# Designing a minibinder against a fungal CHAT domain

The surface covered by this binder combines an exposed strand, the helices beside it and several loops of a CHAT domain-containing protein from sordariomyceta.

Target sequence: MLIAAMPTSPKGPGDKKEPNKLPGAEKEIREILNLTRSHIRTTVYTHPSADQVLGVLKTCRIAHFACHGTSDISDPSNSGLIFQKNTGSGEALEQDRLTVRRVSDLQLTGAQIAYLSACSTAENKAARLSDEVIHVVSGFQVAGFPHVVGCLWPAGDSECVEVAKRFYSLVLQHNQSVINNEVASALREAVMAVRVEDLDMPLNWAQFVHYGA

Starting 69-residue minibinder: HRRHYRRIIRLLILFLDGSRDILNLYVDEDDNIVDVEFEHGYTNTDVLEIINLDTGRVIARRPTLAFAQ

The predicted pose of the binder on its target:
Amino acid sequence: MLIAAMPTSPKGPGDKKEPNKLPGAEKEIREILNLTRSHIRTTVYTHPSADQVLGVLKTCRIAHFACHGTSDISDPSNSGLIFQKNTGSGEALEQDRLTVRRVSDLQLTGAQIAYLSACSTAENKAARLSDEVIHVVSGFQVAGFPHVVGCLWPAGDSECVEVAKRFYSLVLQHNQSVINNEVASALREAVMAVRVEDLDMPLNWAQFVHYGA
Amino acid sequence: HRRHYRRIIRLLILFLDGSRDILNLYVDEDDNIVDVEFEHGYTNTDVLEIINLDTGRVIARRPTLAFAQ
């Protein structure tokens, strides 16, 4: 299993400010790792490059991402996940994008679940909804992930962590390969457990969706 | 408690079991999603396709061809 997270992210090309911080990502990593390390070999990257992520992604069954996404309407294959790299001096950081193109080229045979976490104090912008979900989800599915979990809009930090914990607790309880029926049921059960605390506020829990094979 | 919004984005969600729902996203003047509502009360999470009803664009789809290899 891979956990890759970006609690902070550098500016994109031509951007005036950095993407919002994801302070919940550190708690999310810790809570998920504490659960998963007794069930599956888990590699954790904080602030990786896209190349580091791709290297592990080639051999993992489950990939969990707690980072920003980006959309490119003019070229959807340039949509992807935001990571970082050094500029060669070791002092400056720039965005390193794990694009749909790079993910789609992997042609994985052992992959099972890609979990695209939207844990955020980030702005809940409606404009990001229209394109980011279709392109990034499609990239991981084309790469060979039969199961993708994503968010239609960003989740609060506590909801993000709690849904992910309950999901992996259900999926990994048998210490074996994931089967299709269990992934959809595990997500629904995890969301329903969070929903009980806030029935009248679906904004806080209804964003989690499963795309199955 | 009171929702302050400027527009509604309407998404048609098609589920794998053939059921469907409409998700209303309430959006403020700063383009923030401030509330959501399922017309049929939120019954499923296993998505086949999501369509923006205002633009007719597909914003998420289950690609079955990717697993035929």

Residues named with numbers above 100 belong to the target, and the rest to the binder. At the start, the binder's middle strands and the loop between them meet W153 and the N124–A127 segment. Binder residues 42–47 run past the helix bearing R188 and pair with the target strand at H210.

All structures here, and the effects of all mutations, are inferred from computation rather than measured. Each mutant is made from the current lead, initially the starting design, and compared with it.

## 1. Positions 23, 33 and 35

The mutations are L to M at position 23, I to E at 33 and D to F at 35. L23 packs against W153, I33 contacts N124 and A126, and D35 grazes L203.

Modeling suggests that the binder loses affinity. No reliable pose emerges, though a charge in place of the nonpolar I33 is a plausible cost.

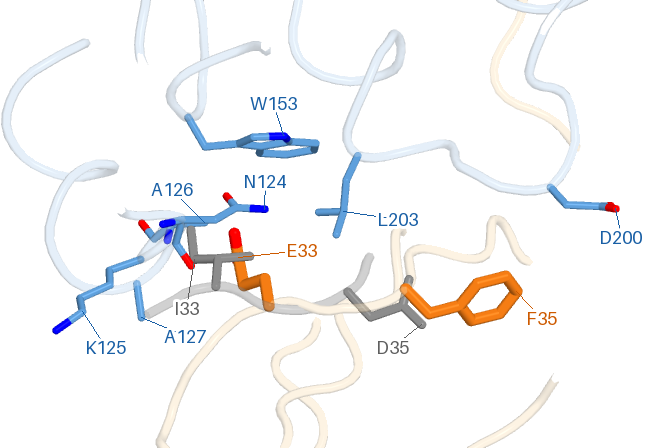
I33E and D35F near target N124, A126 and L203, with old side chains gray, new ones orange and target residues blue. The close-ups each come from a single predicted structure, whose polar contacts are dashed; some don't hold up in repeat predictions, and the text doesn't count them.

## 2. Positions 7, 9 and 25

This mutant has R to K at position 7, I to A at 9 and L to Q at 25. R7 and I9 brush A126, while L25 rests on L129 and W153.

Next to the current lead, it is predicted to bind far worse. Its placement is uncertain, but a polar amide probably suits that hydrophobic patch poorly.

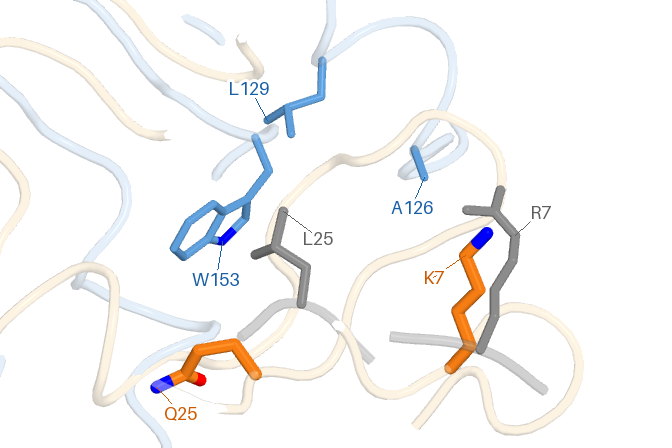
L25Q and R7K laid onto the earlier design's pose, with target A126, L129 and W153.

## 3. Positions 11, 42 and 62

Here we have L to Y at position 11, Y to I at 42 and R to Q at 62. L11 has no steady contact, Y42 covers V191, M192, W205 and A206, and R62 hydrogen-bonds to the G212 and A213 backbone.

Predicted binding persists about unchanged, and the lead stays. I42 loses the tyrosine's contacts, while Q62 keeps the bond to G212. New packing by Y11 on L129, and by T43 on R195 and W205, may compensate.

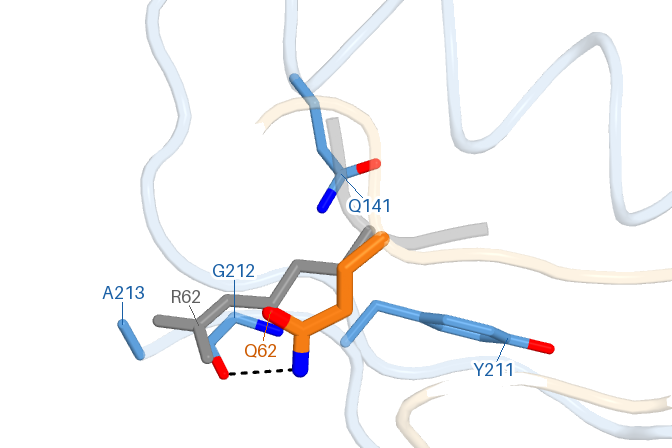
R62Q beside target Y211, G212 and A213.

## 4. Positions 50, 66 and 67

The mutations are I to V at position 50, A to Y at 66 and F to Y at 67. Only I50 has a steady partner, L152.

Computed binding stays roughly put, so none is kept. The shorter V50 hardly reaches L152, Y66 lies against Q141 and V142, and Y67 remains free. Loss and gain may cancel, or both may be minor.

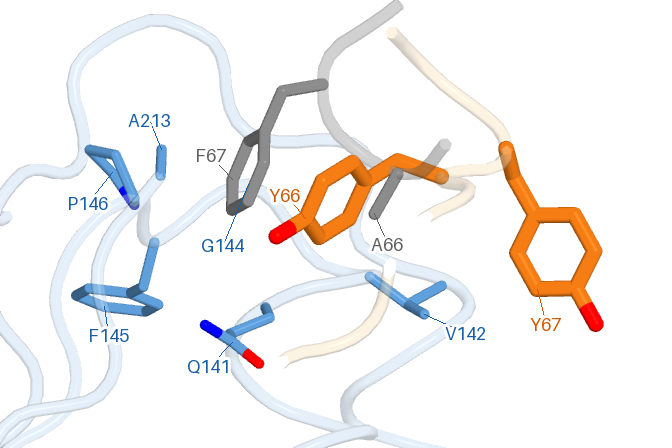
A66Y and F67Y with target Q141, V142 and F145.

## 5. Positions 23, 34 and 69

This mutant has L to Y at position 23, V to P at 34 and Q to V at 69. L23 sits on W153, V34 skims L203, and Q69 has no steady partner.

The binder is expected to bind much less avidly, and no dependable pose is found. Proline lacks a backbone NH and may disrupt the strand, or tyrosine may crowd W153.

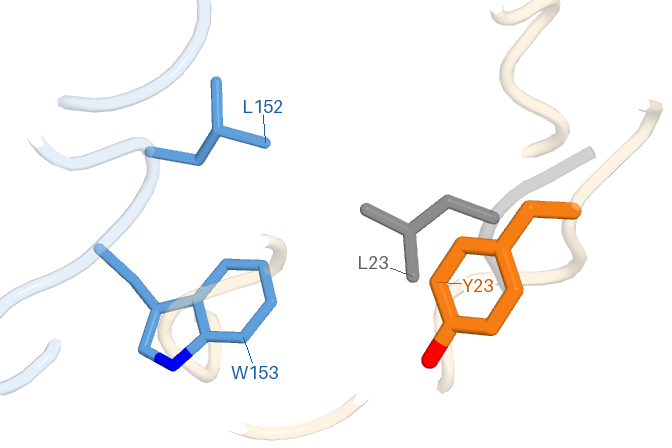
L23Y laid onto the earlier design's pose, beside target L152 and W153.

## 6. Positions 25, 32 and 50

Here we have L to W at position 25, N to E at 32 and I to K at 50. L25 contacts L129 and W153, N32 lightly meets E123–K125, and I50 contacts L152.

Modeling suggests that the binder retains its affinity, and the lead stays. W25 spreads onto A126, S130 and L152 as well, so a large ring apparently fits. E32 forms a salt bridge with K125, but K50 makes only glancing contacts and I33 loses some hold on N124, perhaps offsetting the gains.

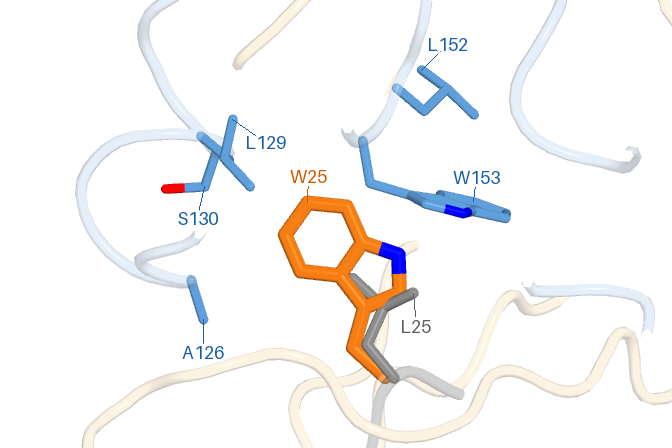
L25W among target A126, L129, S130, L152 and W153.

## 7. Positions 27, 47 and 59

The mutations are V to W at position 27, V to I at 47 and I to L at 59. V27 touches A126, V47 pairs with H210 between V209 and Y211, and I59 contacts L129, S130 and the I134 backbone.

Compared with the current lead, this mutant is predicted to bind worse. Without a trustworthy pose the cause is open, though tryptophan may be too bulky beside A126.

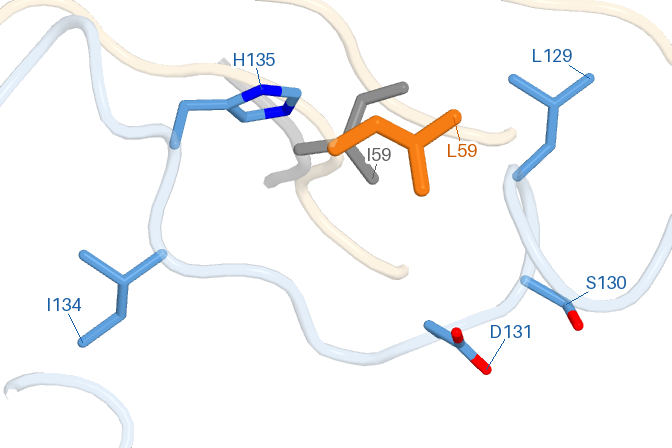
I59L near target L129, S130 and I134.

## 8. Positions 23, 34 and 58

This mutant has L to V at position 23, V to I at 34 and V to I at 58. L23 packs against W153, while V34 and V58 just reach L203 and I134, respectively.

Predicted binding is essentially unchanged, and nothing carries forward. Both isoleucines remain marginal, and V23 loses touch with W153, suggesting that this contact is dispensable here.

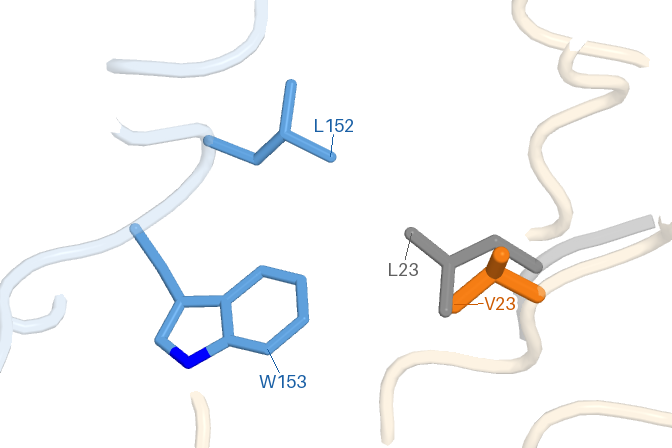
L23V beside target L152 and W153.

## 9. Positions 27, 32 and 42

Here we have V to K at position 27, N to G at 32 and Y to S at 42. V27 meets A126, N32 grazes E123–K125, and Y42 lies across V191, M192, W205 and A206.

Computed binding goes down, with no reliable pose. Mutant 3 tolerates losing the Y42 contacts, so that loss alone may not explain it. A charge beside A126 or a more flexible loop could contribute.

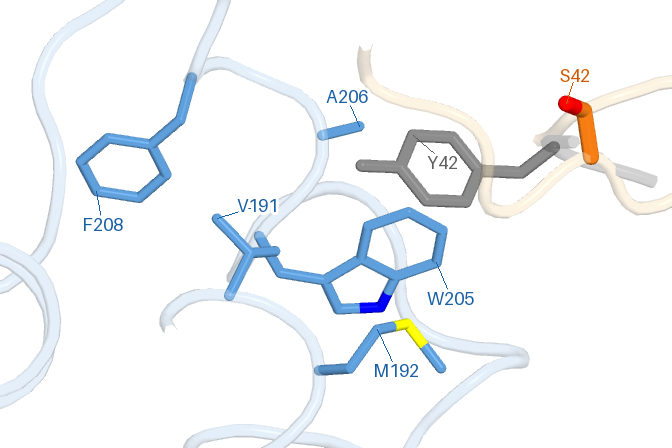
Y42S with target V191, M192, W205 and A206.

## 10. Positions 43, 44 and 45

The mutations are T to V at position 43, N to A at 44 and T to V at 45. The T43 backbone hydrogen-bonds to R188, N44 brushes that residue, and T45 pairs with the H210 backbone.

The binder is expected to bind far more avidly, and this mutant becomes the current lead. V43 packs against R188, V191 and M192, and V45 against A184, L187, R188 and H210. A44 contacts V209 and, along with D46, makes backbone bonds to H210.

Valine has threonine's shape with a methyl replacing the hydroxyl. The loop can thus probably bury nonpolar surface against the helix while extending the strand pairing, although no single mutation can take the credit.

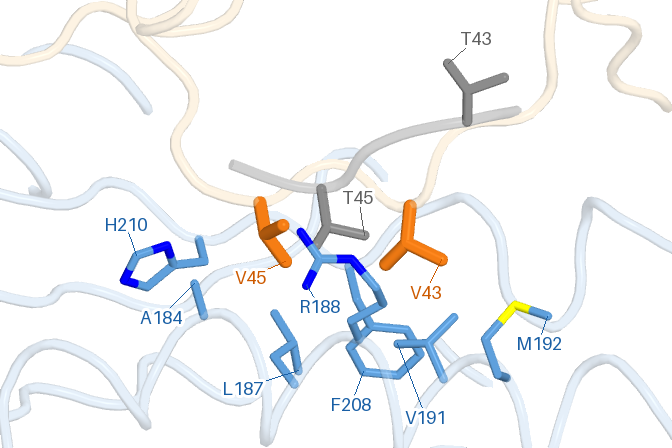
T45V and T43V with target A184, L187, R188, V191, M192 and H210.

## 11. Positions 9, 31 and 61

This mutant has I to L at position 9, D to S at 31 and R to L at 61. D31 packs on A126 and hydrogen-bonds to the A126 and A127 backbone. I9 skims A126 and L129, and R61 skims I134, S138 and Q141.

Modeling suggests a large loss of affinity. L9 loses contact, L61 stays peripheral, and S31 keeps only the backbone bond to A126. Aspartate's longer reach to A127 may help anchor this loop.

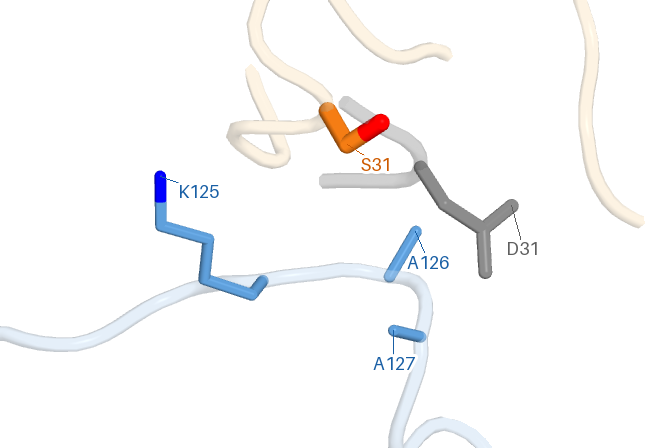
D31S beside target K125, A126 and A127.

## 12. Positions 19, 58 and 66

Here we have S to T at position 19, V to A at 58 and A to G at 66. V58 grazes I134, and the others have no steady contact.

Next to the current lead, this mutant is predicted to bind better, and it takes over. None of the new residues steadily touches the target. Elsewhere, L16 gains packing on G212, I33 on K125 and Y42 on R195, while F38 leaves W205 and G41 loses a bond to R195. The benefit seems indirect, and the contacts do not reveal its source.

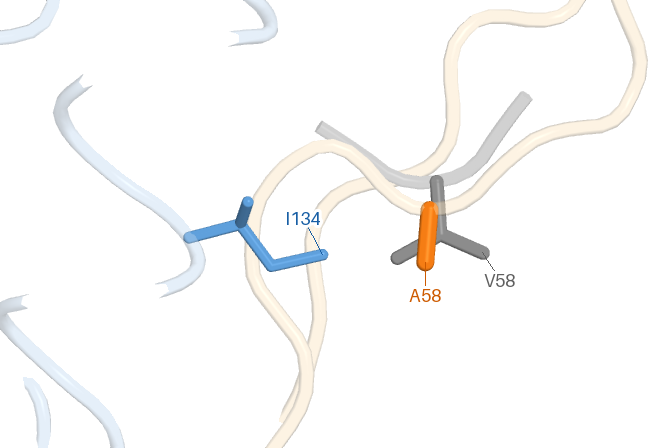
V58A near target I134.

## 13. Positions 3, 33 and 42

The mutations are R to I at position 3, I to T at 33 and Y to Q at 42. R3 has no steady partner, I33 packs against N124, K125, A126 and L203, and Y42 now rests on R195 and W205.

Predicted binding deteriorates sharply. T33 keeps only a backbone bond to N124, and neither I3 nor Q42 holds a contact. As in mutant 1, a polar residue at 33 probably sacrifices useful packing.

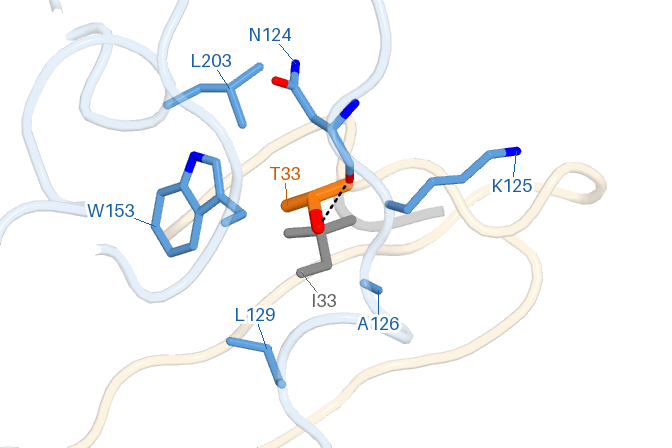
I33T among target N124, K125, A126 and L203.

## 14. Positions 7, 11 and 25

This mutant has R to D at position 7, L to N at 11 and L to A at 25. R7 brushes A126, L11 brushes L152, and L25 covers L129 and W153.

Computed binding drops steeply. D7 makes no contact, and N11 and A25 scarcely reach L129. Taken with mutants 2 and 6, this suggests that position 25 needs hydrophobic bulk.

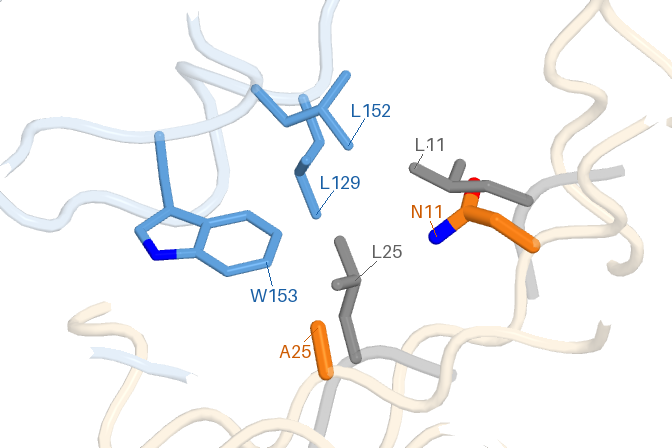
L25A and L11N with target L129, L152 and W153.

## 15. Positions 7, 42 and 46

Here we have R to G at position 7, Y to F at 42 and D to N at 46. R7 skims A126, Y42 contacts R195 and W205, and D46 bonds to H210 through its backbone.

The binder is expected to bind less avidly. N46 preserves the H210 bonds, whereas G7 and F42 have no steady contacts. The lost packing at 42 may matter in this lead, or glycine may weaken the first strand.

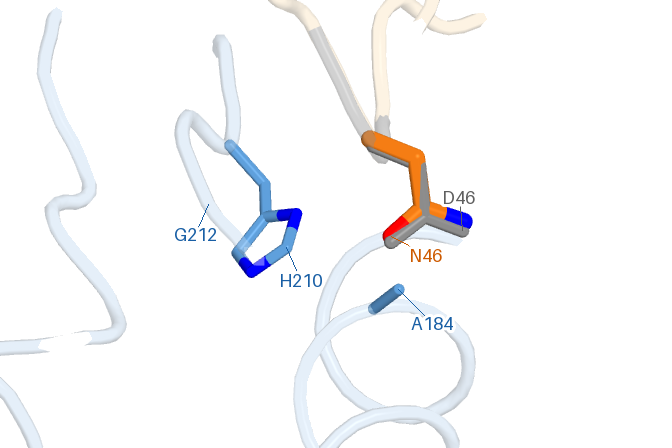
D46N near target A184, H210 and G212.

## 16. Positions 23, 30 and 38

The mutations are L to A at position 23, D to G at 30 and F to L at 38. L23 meets W153, the D30 backbone bonds to K125, and F38 grazes A206.

Modeling suggests that the binder loses much affinity, even though G30 keeps its bond and L38 packs against P202, W205 and A206. A23 leaves W153, but so does the tolerated V23. L16 and I33 also lose contacts, hinting at a wider loosening.

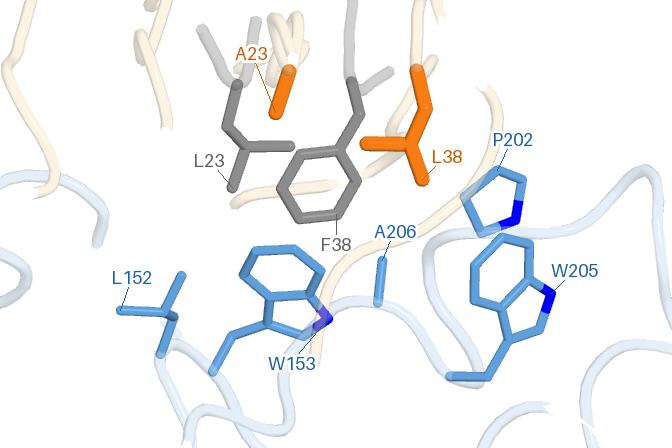
F38L and L23A with target W153, P202, W205 and A206.

## 17. Positions 7, 44 and 60

This mutant has R to E at position 7, A to N at 44 and A to F at 60. R7 brushes A126, A44 contacts V209 and pairs with H210, and A60 touches Y211.

Against the current lead, it is predicted to bind far worse. F60 adds I134 and V137, but E7 and N44 hold no contacts, and L16 leaves G212 and A213. Restoring asparagine at 44 plausibly undoes part of the strand pairing gained in mutant 10.

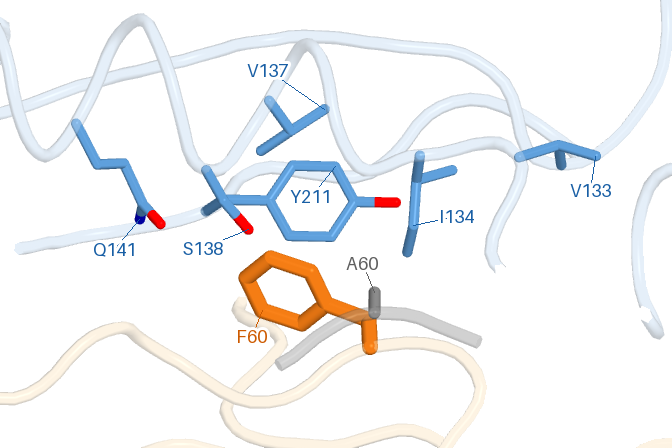
A60F among target I134, V137 and Y211.

## 18. Positions 31, 45 and 46

Here we have D to V at position 31, V to L at 45 and D to R at 46. D31 holds A126 and A127, V45 nestles among A184, L187, R188 and H210, and D46 pairs with H210.

Predicted binding deteriorates greatly. The pose shifts, and none of the new residues keeps a steady contact. Disturbing both interface loops at once probably dislodges the binder.

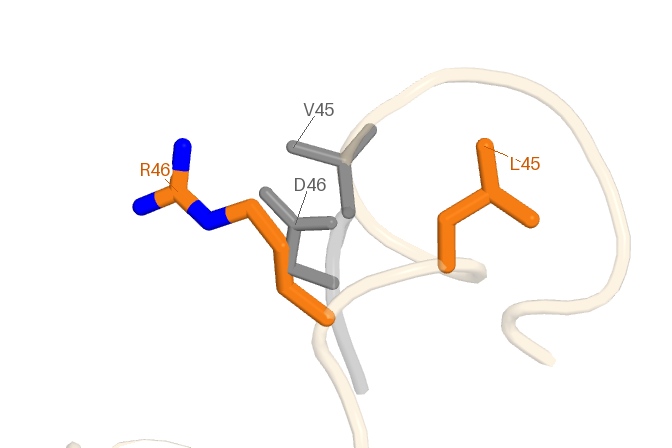
V45L and D46R, with the old binder laid onto the new pose and no target residue close enough to draw.

## What this target wants from a binder

The best design is mutant 12, which carries T19, V43, A44, V45, A58 and G66. It is predicted to bind far better than the starting design, with a confidently modeled interface.

Final sequence: HRRHYRRIIRLLILFLDGTRDILNLYVDEDDNIVDVEFEHGYVAVDVLEIINLDTGRAIARRPTLGFAQ

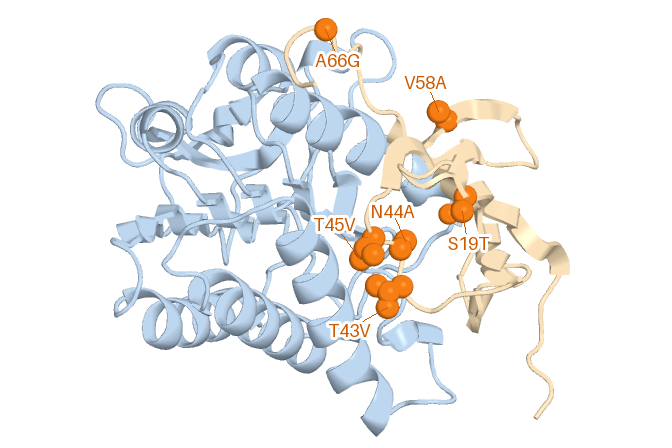
The final complex, with the target pale blue, the binder pale orange and side chains that differ from the start as orange spheres.

Above all, the predictions favor compact nonpolar residues at binder positions 43–45, packed against the target's A184–M192 helix and V209, with backbone pairing to H210 continuing through D46 and V47. They also favor a large hydrophobic residue at 25 over L129 and W153, valine at 27 beside A126, and aspartate at 31 with isoleucine at 33 along N124–A127. Y42 and R7 are safest retained, although isoleucine at 42 is tolerated in the starting design.

The predictions disfavor small or polar residues at 25, polar ones at 33, asparagine at 44, and bulk or charge at 27. Added contacts at 38, 60 or 66 bring no net predicted gain in these mutants. Because mutations always come in groups, each of these preferences remains an inference.